The target is a nucleotidyltransferase from the Terrabacteria group.

Target sequence: MEEKQLRQILRALREELNTALGEECVENIILYGSRARGDARDDSDIDVLIVLRNNFKYGAMLKKTSRVVAKLSLENDVVISRAFATRQQYEQSKIPFLMNVRREGIAV

Starting nanobody, numbered sequentially along its chain: EVQLVESGGGLVQAGESLRLSCAASGSTSGINIMGWYRQPPGKQREGVAAITESGETVYAESVKGRFAISKANAKNTVYLQMNSLRPEDTAVYYCKVYKGRVGYWGQGTQVTVSS

Predicted starting complex, target first:
Amino acid sequence: MEEKQLRQILRALREELNTALGEECVENIILYGSRARGDARDDSDIDVLIVLRNNFKYGAMLKKTSRVVAKLSLENDVVISRAFATRQQYEQSKIPFLMNVRREGIAV
Amino acid sequence: EVQLVESGGGLVQAGESLRLSCAASGSTSGINIMGWYRQPPGKQREGVAAITESGETVYAESVKGRFAISKANAKNTVYLQMNSLRPEDTAVYYCKVYKGRVGYWGQGTQVTVSS
Repeated sequence: MEEKQLRQILRALREELNTALGEECVENIILYGSRARGDARDDSDIDVLIVLRNNFKYGAMLKKTSRVVAKLSLENDVVISRAFATRQQYEQSKIPFLMNVRREGIAV
Repeated sequence: EVQLVESGGGLVQAGESLRLSCAASGSTSGINIMGWYRQPPGKQREGVAAITESGETVYAESVKGRFAISKANAKNTVYLQMNSLRPEDTAVYYCKVYKGRVGYWGQGTQVTVSS
């Protein structure tokens, strides 16, 4: 996958999430995993952390974003994998997953 | 962990139908998207269809009107009904499920459509 195509997919994801969740809901989108490290294969997942401004219920957020994720994944022949955190969780949590995302992630 | 087993692939003639099944087992609570991808010979893997937990469906343009995705929640099974098959539908078909932030893939089932 070309880096230009990846940026286009991530831009579309931000736009559609803003529409689905509201403009003031998404604080940031962080690319992580192999595509952020630069060691991805063409068929690697696109791993994103969606950083939210407000508290949320994880199951509800999975529901609210499932159509956007399914649509963009199919339209672009990719697999988008998503996770959620508040801004405070992203910045301060000591959970290993979020520590790794802070270390290797790239803000979109 | 989730294990996925695809079935229903095979050799058919153009215009015929096939129905693929993908049964999920193991820790299946929390699956929120189930779907199908395919890899044609010598080409990159491409998306085919997906269904959300609430039953919303999404299709690749090339299969709209010919393929139908459905699920049986009691069996943790997703189906792909493939009608009016064409030689270009020839591919290995892979089941994909999302559980939270983790995706699981099946091993694939071969579909071959001869003219």

All structures and changes in binding described here come from computation, and none has been measured.

Q: Binder T57, in CDR2, makes a backbone hydrogen bond to target R67. What does T57W do?

A: The calculation strongly disfavors it, and the starting design remains the parent, the best design so far. The mutant cannot be placed reliably on the target. Tryptophan keeps the same backbone groups, so the old contact alone does not explain this.

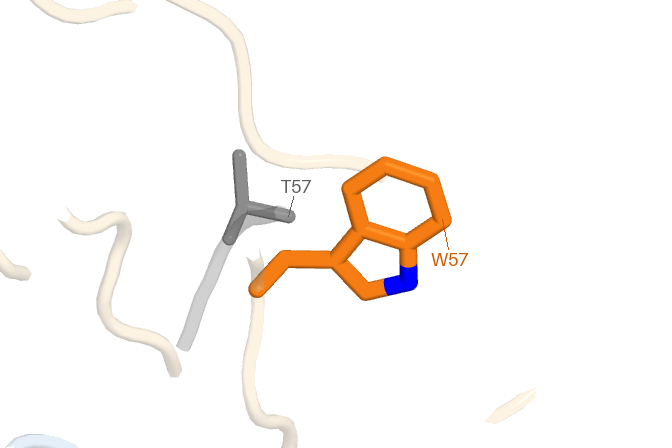
T57W, with the old side chain gray and the new one orange; target residues, blue in close-ups, are too distant to appear here. Dashes in these pictures mark polar contacts in a single prediction; the text counts only contacts that most of the models share.

Q: In CDR1, I33 rests against S66, V69 and A70 of a target helix. How does I33V fare?

A: It ranks far worse, with no trustworthy model of the complex. Valine is only one carbon smaller, which suggests that this patch needs the full nonpolar reach of isoleucine.

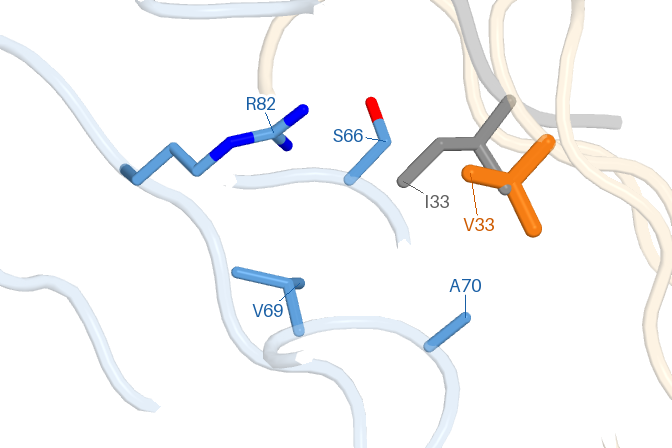
I33V beside target S66, V69, A70 and R82.

Q: G100 in CDR3 only grazes target L62 and R82. What follows from G100S?

A: The ranking hardly moves, and the parent is kept. Serine brushes target Y58 and R82, probably too lightly to matter.

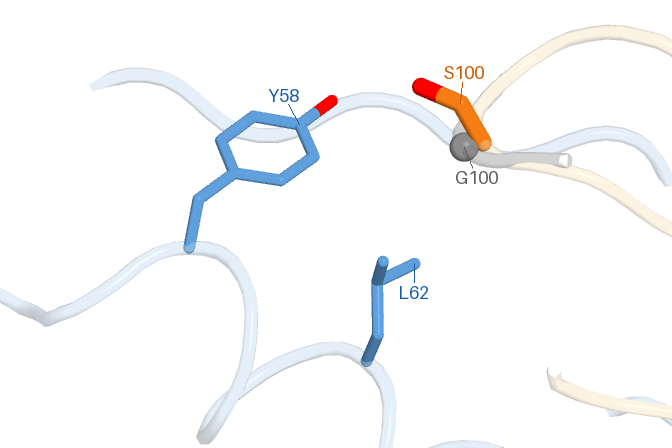
G100S with target Y58 and L62.

Q: Y98 in CDR3 lies against target V79 and hydrogen-bonds to the backbone of target I80. What happens when Y98F removes its hydroxyl?

A: The modelled interaction gets stronger, and Y98F joins the parent. F98 loses the hydrogen bond but contacts V79 and S81 on the target strand, while binder R101 gains a backbone hydrogen bond to S81. Together, these contacts may outweigh what the hydroxyl offers.

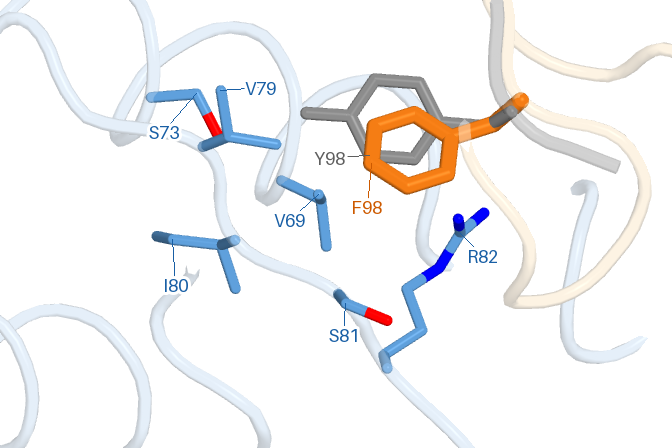
Y98F among target V69, S73, V79, I80, S81 and R82.

Q: The small A50 of CDR2 touches target L74. What is the effect of A50F?

A: This mutant ranks far below the parent, and its placement is uncertain. A phenyl ring probably lacks room where a methyl group already meets the target helix.

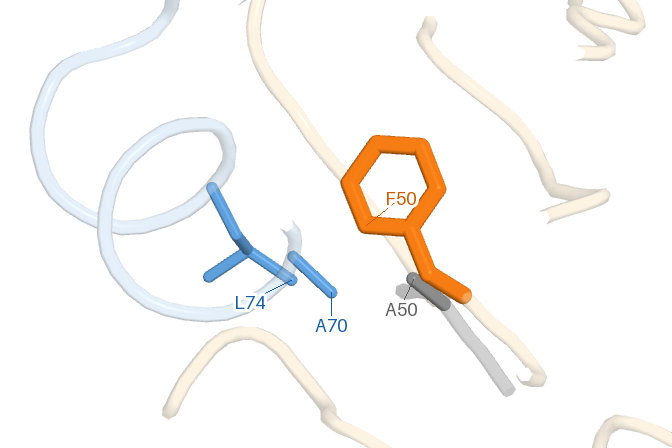
A50F next to target A70 and L74.

Q: What if that same alanine against target L74 takes on a charge, in A50D?

A: The mutation is heavily disfavored by the calculation, which finds no dependable binding arrangement. Burying a carboxylate beside leucine is likely costly, so the position seems to suit something both small and nonpolar.

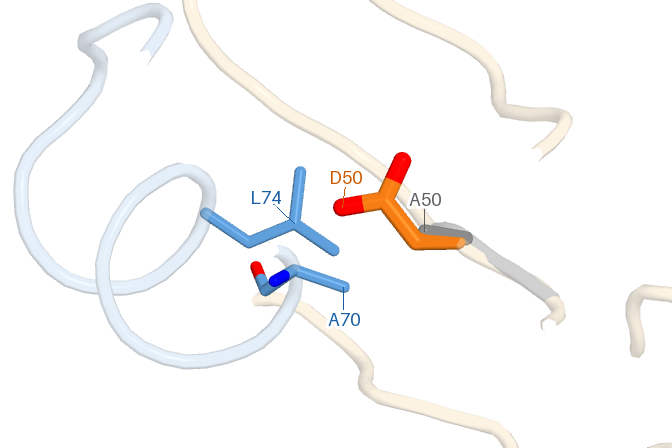
A50D laid onto the parent's pose, with target A70 and L74.

Q: E56 in CDR2 lies alongside target R67. How does E56V compare?

A: The modelled interaction gets much weaker, and no convincing complex emerges. Valine lacks the reach and negative charge that plausibly make glutamate a good neighbor for arginine.

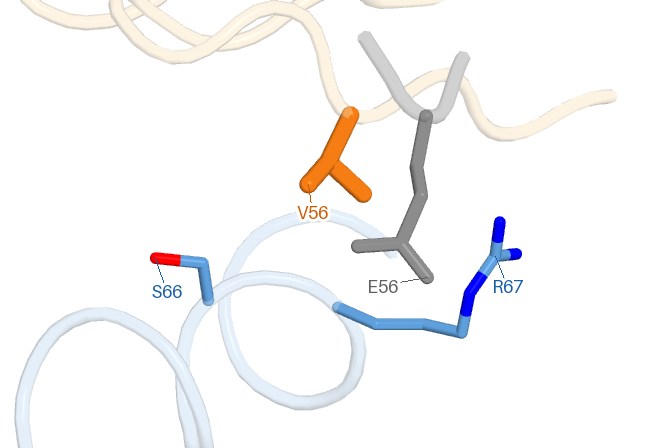
E56V near target S66 and R67.

Q: T52, also in CDR2, sits against target S66. What comes of T52L?

A: It ranks much worse, with a geometry too uncertain to read contacts from. Leucine is longer and has no hydroxyl, so it may crowd the target helix or unsettle the binder's loop.

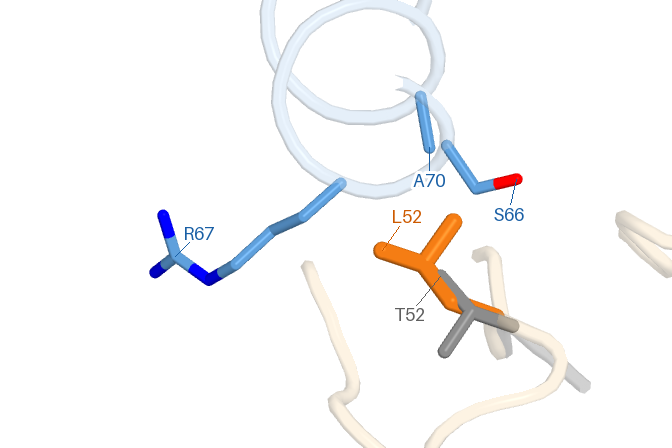
T52L superimposed on the parent's pose, with target S66, R67 and A70.

Q: N32 in CDR1 hydrogen-bonds to target R82. What happens when N32Q lengthens it by one carbon?

A: The calculation disfavors this by a wide margin. Q32 leans on target L62 instead of bonding to R82, and binder R101 loses its backbone hydrogen bond to target S81. In this parent, the combined loss along the strand may be the cause.

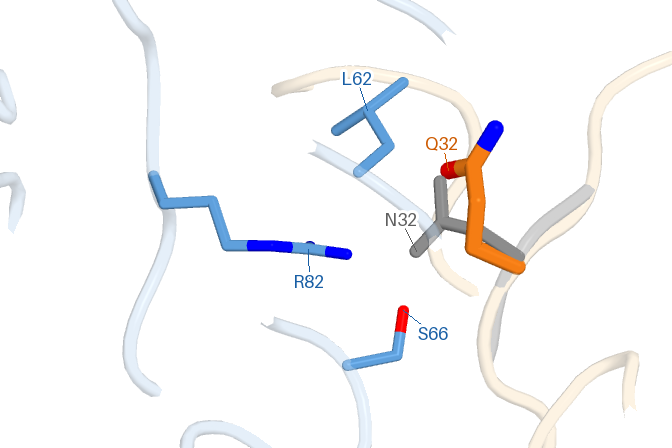
N32Q with target L62, S66 and R82.

Q: V58 of CDR2 nestles against target K71 and L74. Where does V58M rank?

A: Far below the parent, and the model settles on no reliable fit. Methionine is also nonpolar, so shape is the likelier issue: a long, flexible chain replaces a compact, branched one.

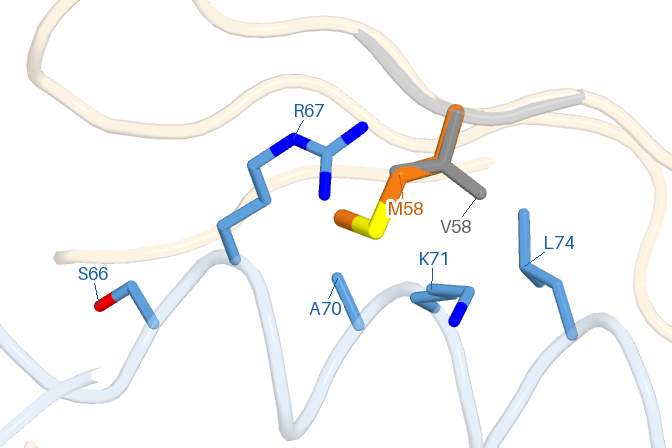
V58M laid onto the parent's pose, near target R67, A70, K71 and L74.

Q: Back at binder N32, the partner of target R82, what does N32Y do?

A: The modelled interaction weakens sharply. Y32 only skims target S66. Binder V58 gains contact with target R67 and A70, but framework Y37 loses its contact with target V79 and its hydrogen bond to the V78 backbone. Binder G47 also loses its backbone bond to target D77. The ring appears to shift this parent at the expense of its framework contacts.

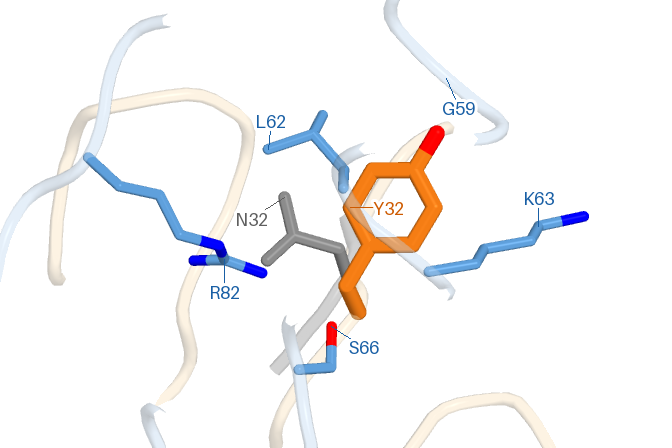
N32Y near target L62, K63, S66 and R82.

Q: Binder G100 lies at the fringe of target L62 and R82. How is G100I received?

A: It is strongly disfavored by the calculation and cannot be positioned with confidence. Since serine is tolerated, the likely trouble is isoleucine's branched bulk within the CDR3 loop.

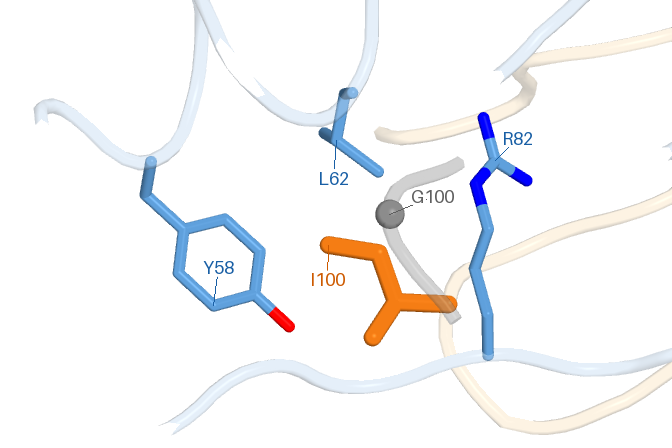
G100I with target Y58, L62 and R82.

Q: E56P puts proline in place of the CDR2 glutamate that meets target R67. What results?

A: The mutant ranks far worse, leaving no credible pose to inspect. As with valine, losing the charge beside arginine is a plausible cause, and proline may also strain the loop.

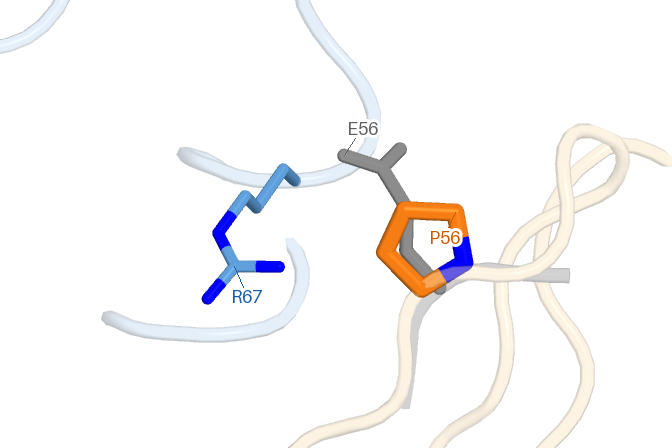
E56P beside target R67.

Q: K96 in CDR3 touches target V79 in the current parent. What does K96Y bring?

A: The calculation favors it, so the parent now carries K96Y and Y98F. Y96 has no persistent contact with the target, so its contacts do not explain the gain. Removing a charge from beside the nonpolar V79 may help.

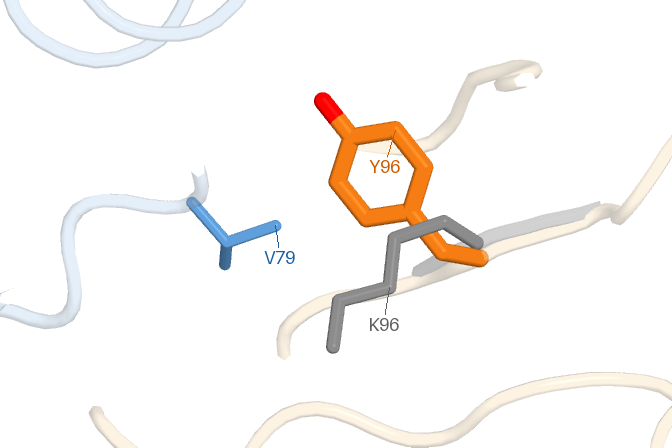
K96Y beside target V79.

Q: Binder V58 still meets target K71 and L74. How does V58I do?

A: It ranks about level with the parent and is not carried forward. I58 touches the same residues. Unlike methionine, isoleucine keeps valine's branch near the backbone, which probably preserves the fit.

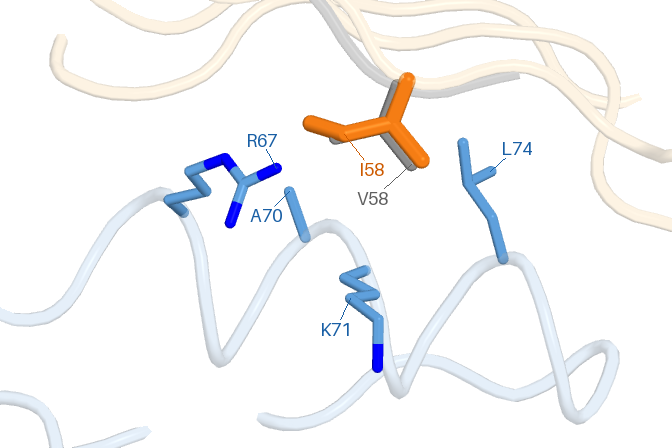
V58I with target R67, A70, K71 and L74.

Q: Binder N32 still hydrogen-bonds to target R82. What does N32Y do now that the parent contains K96Y?

A: The modelled interaction is essentially unchanged, and N32 stays. Y32 now lies against target L62 and K63, perhaps making up for the lost bond, and the framework contacts survive. The two N32Y mutants differ only at binder position 96, so a mutation's predicted cost can depend on the rest of the sequence.

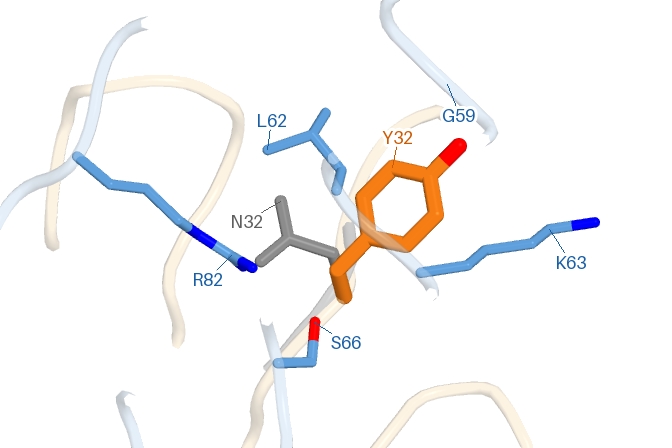
N32Y in the K96Y parent, near target L62, K63, S66 and R82.

Q: I33T places a polar group where the CDR1 isoleucine meets target S66, V69 and A70. What is the outcome?

A: It ranks worse. T33 makes only glancing contact with target S66 and A70, and the hydrogen bonds from binder N32 to target R82 and binder Q44 to target D42 disappear. Binder Y96 and F98 gain contacts with target V79 and I80, respectively. As with valine, a shorter side chain seems to leave the helical patch underfilled.

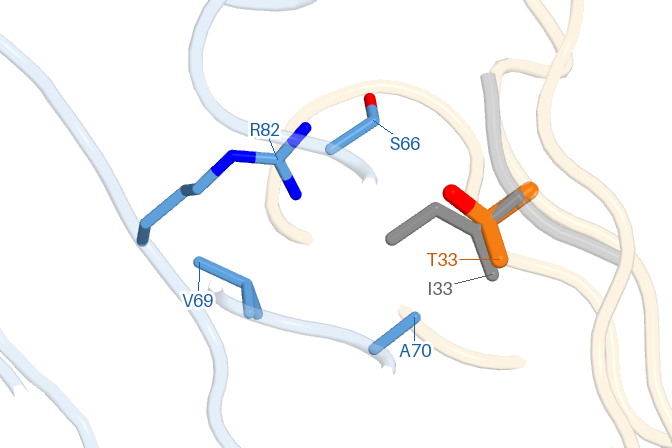
I33T beside target S66, V69, A70 and R82.

Q: S29 in CDR1 has no lasting contact with the target. What does S29F change?

A: The calculation shows no clear preference, and the parent stands. F29 also fails to engage the target, presumably because it is too far away.

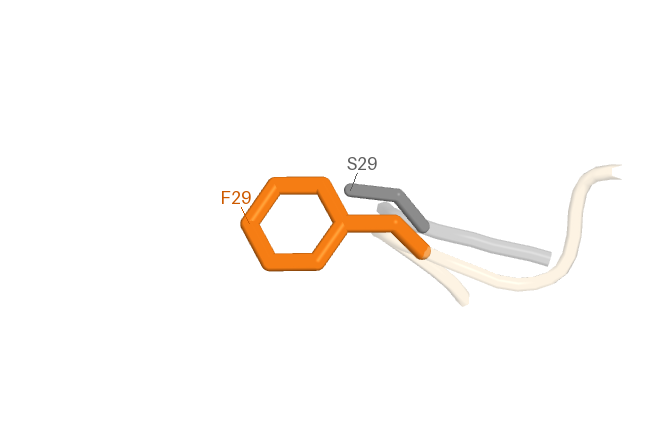
S29F, with no target residue near enough to draw.

Q: F98 in CDR3 rests on target V79 and S81. How does F98W fare?

A: The modelled interaction gets stronger, and the mutation is kept. W98 touches target V69 and V79 and hydrogen-bonds to the I80 backbone. Binder Y96 gains contact with target V79, while binder R101 loses its backbone bond to target S81. The indole likely helps by spanning helix and strand with a broad ring while offering an NH to the backbone.

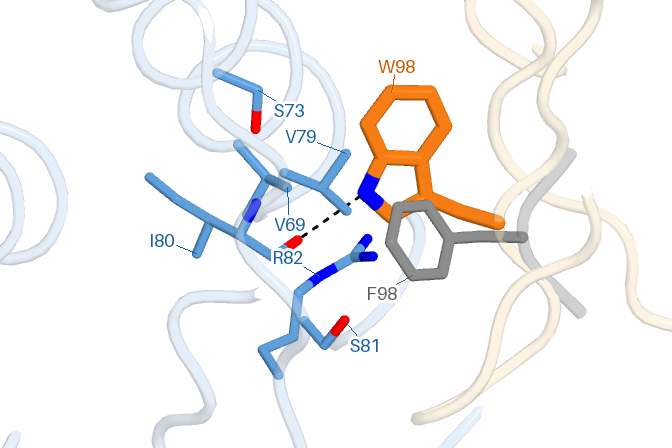
F98W among target V69, S73, V79, I80, S81 and R82.

The best design overall carries K96Y and Y98W, the latter reached by way of phenylalanine. It ranks far better than the starting nanobody, and its interface is predicted with confidence.

Final sequence: EVQLVESGGGLVQAGESLRLSCAASGSTSGINIMGWYRQPPGKQREGVAAITESGETVYAESVKGRFAISKANAKNTVYLQMNSLRPEDTAVYYCYVWKGRVGYWGQGTQVTVSS

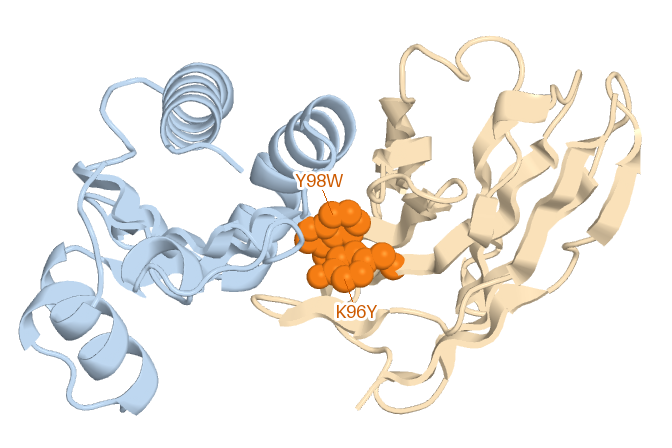
The final complex, with the target pale blue, the binder pale orange and the side chains from K96Y and Y98W as orange spheres.

The predictions favor a binder that surrounds target V79 with aromatic side chains, here Y37, Y96, W98 and W105. At binder position 98, tryptophan does best of the residues tried, combining nonpolar contact with a bond to the target backbone. At 96, tyrosine is preferred to lysine.

Along the target helix from S66 to L74, they favor closely matched binder side chains: isoleucine at 33, a small nonpolar residue at 50, threonine at 52, and valine or isoleucine at 58. Glutamate suits 56, where it forms a salt bridge with target R67 in the final model. Binder N32 bonds to target R82, though tyrosine is tolerated there alongside K96Y. Framework residues 44 to 47 meet the target's acidic loop residues D42, D43 and D77, and binder R101 contacts target A83 and F97, but no mutant tests these positions.

The predictions argue against shortening binder residue 33, adding bulk or negative charge at 50, and removing the acid at 56. They also disfavor glutamine at 32, leucine at 52, tryptophan at 57, methionine at 58 and isoleucine at 100.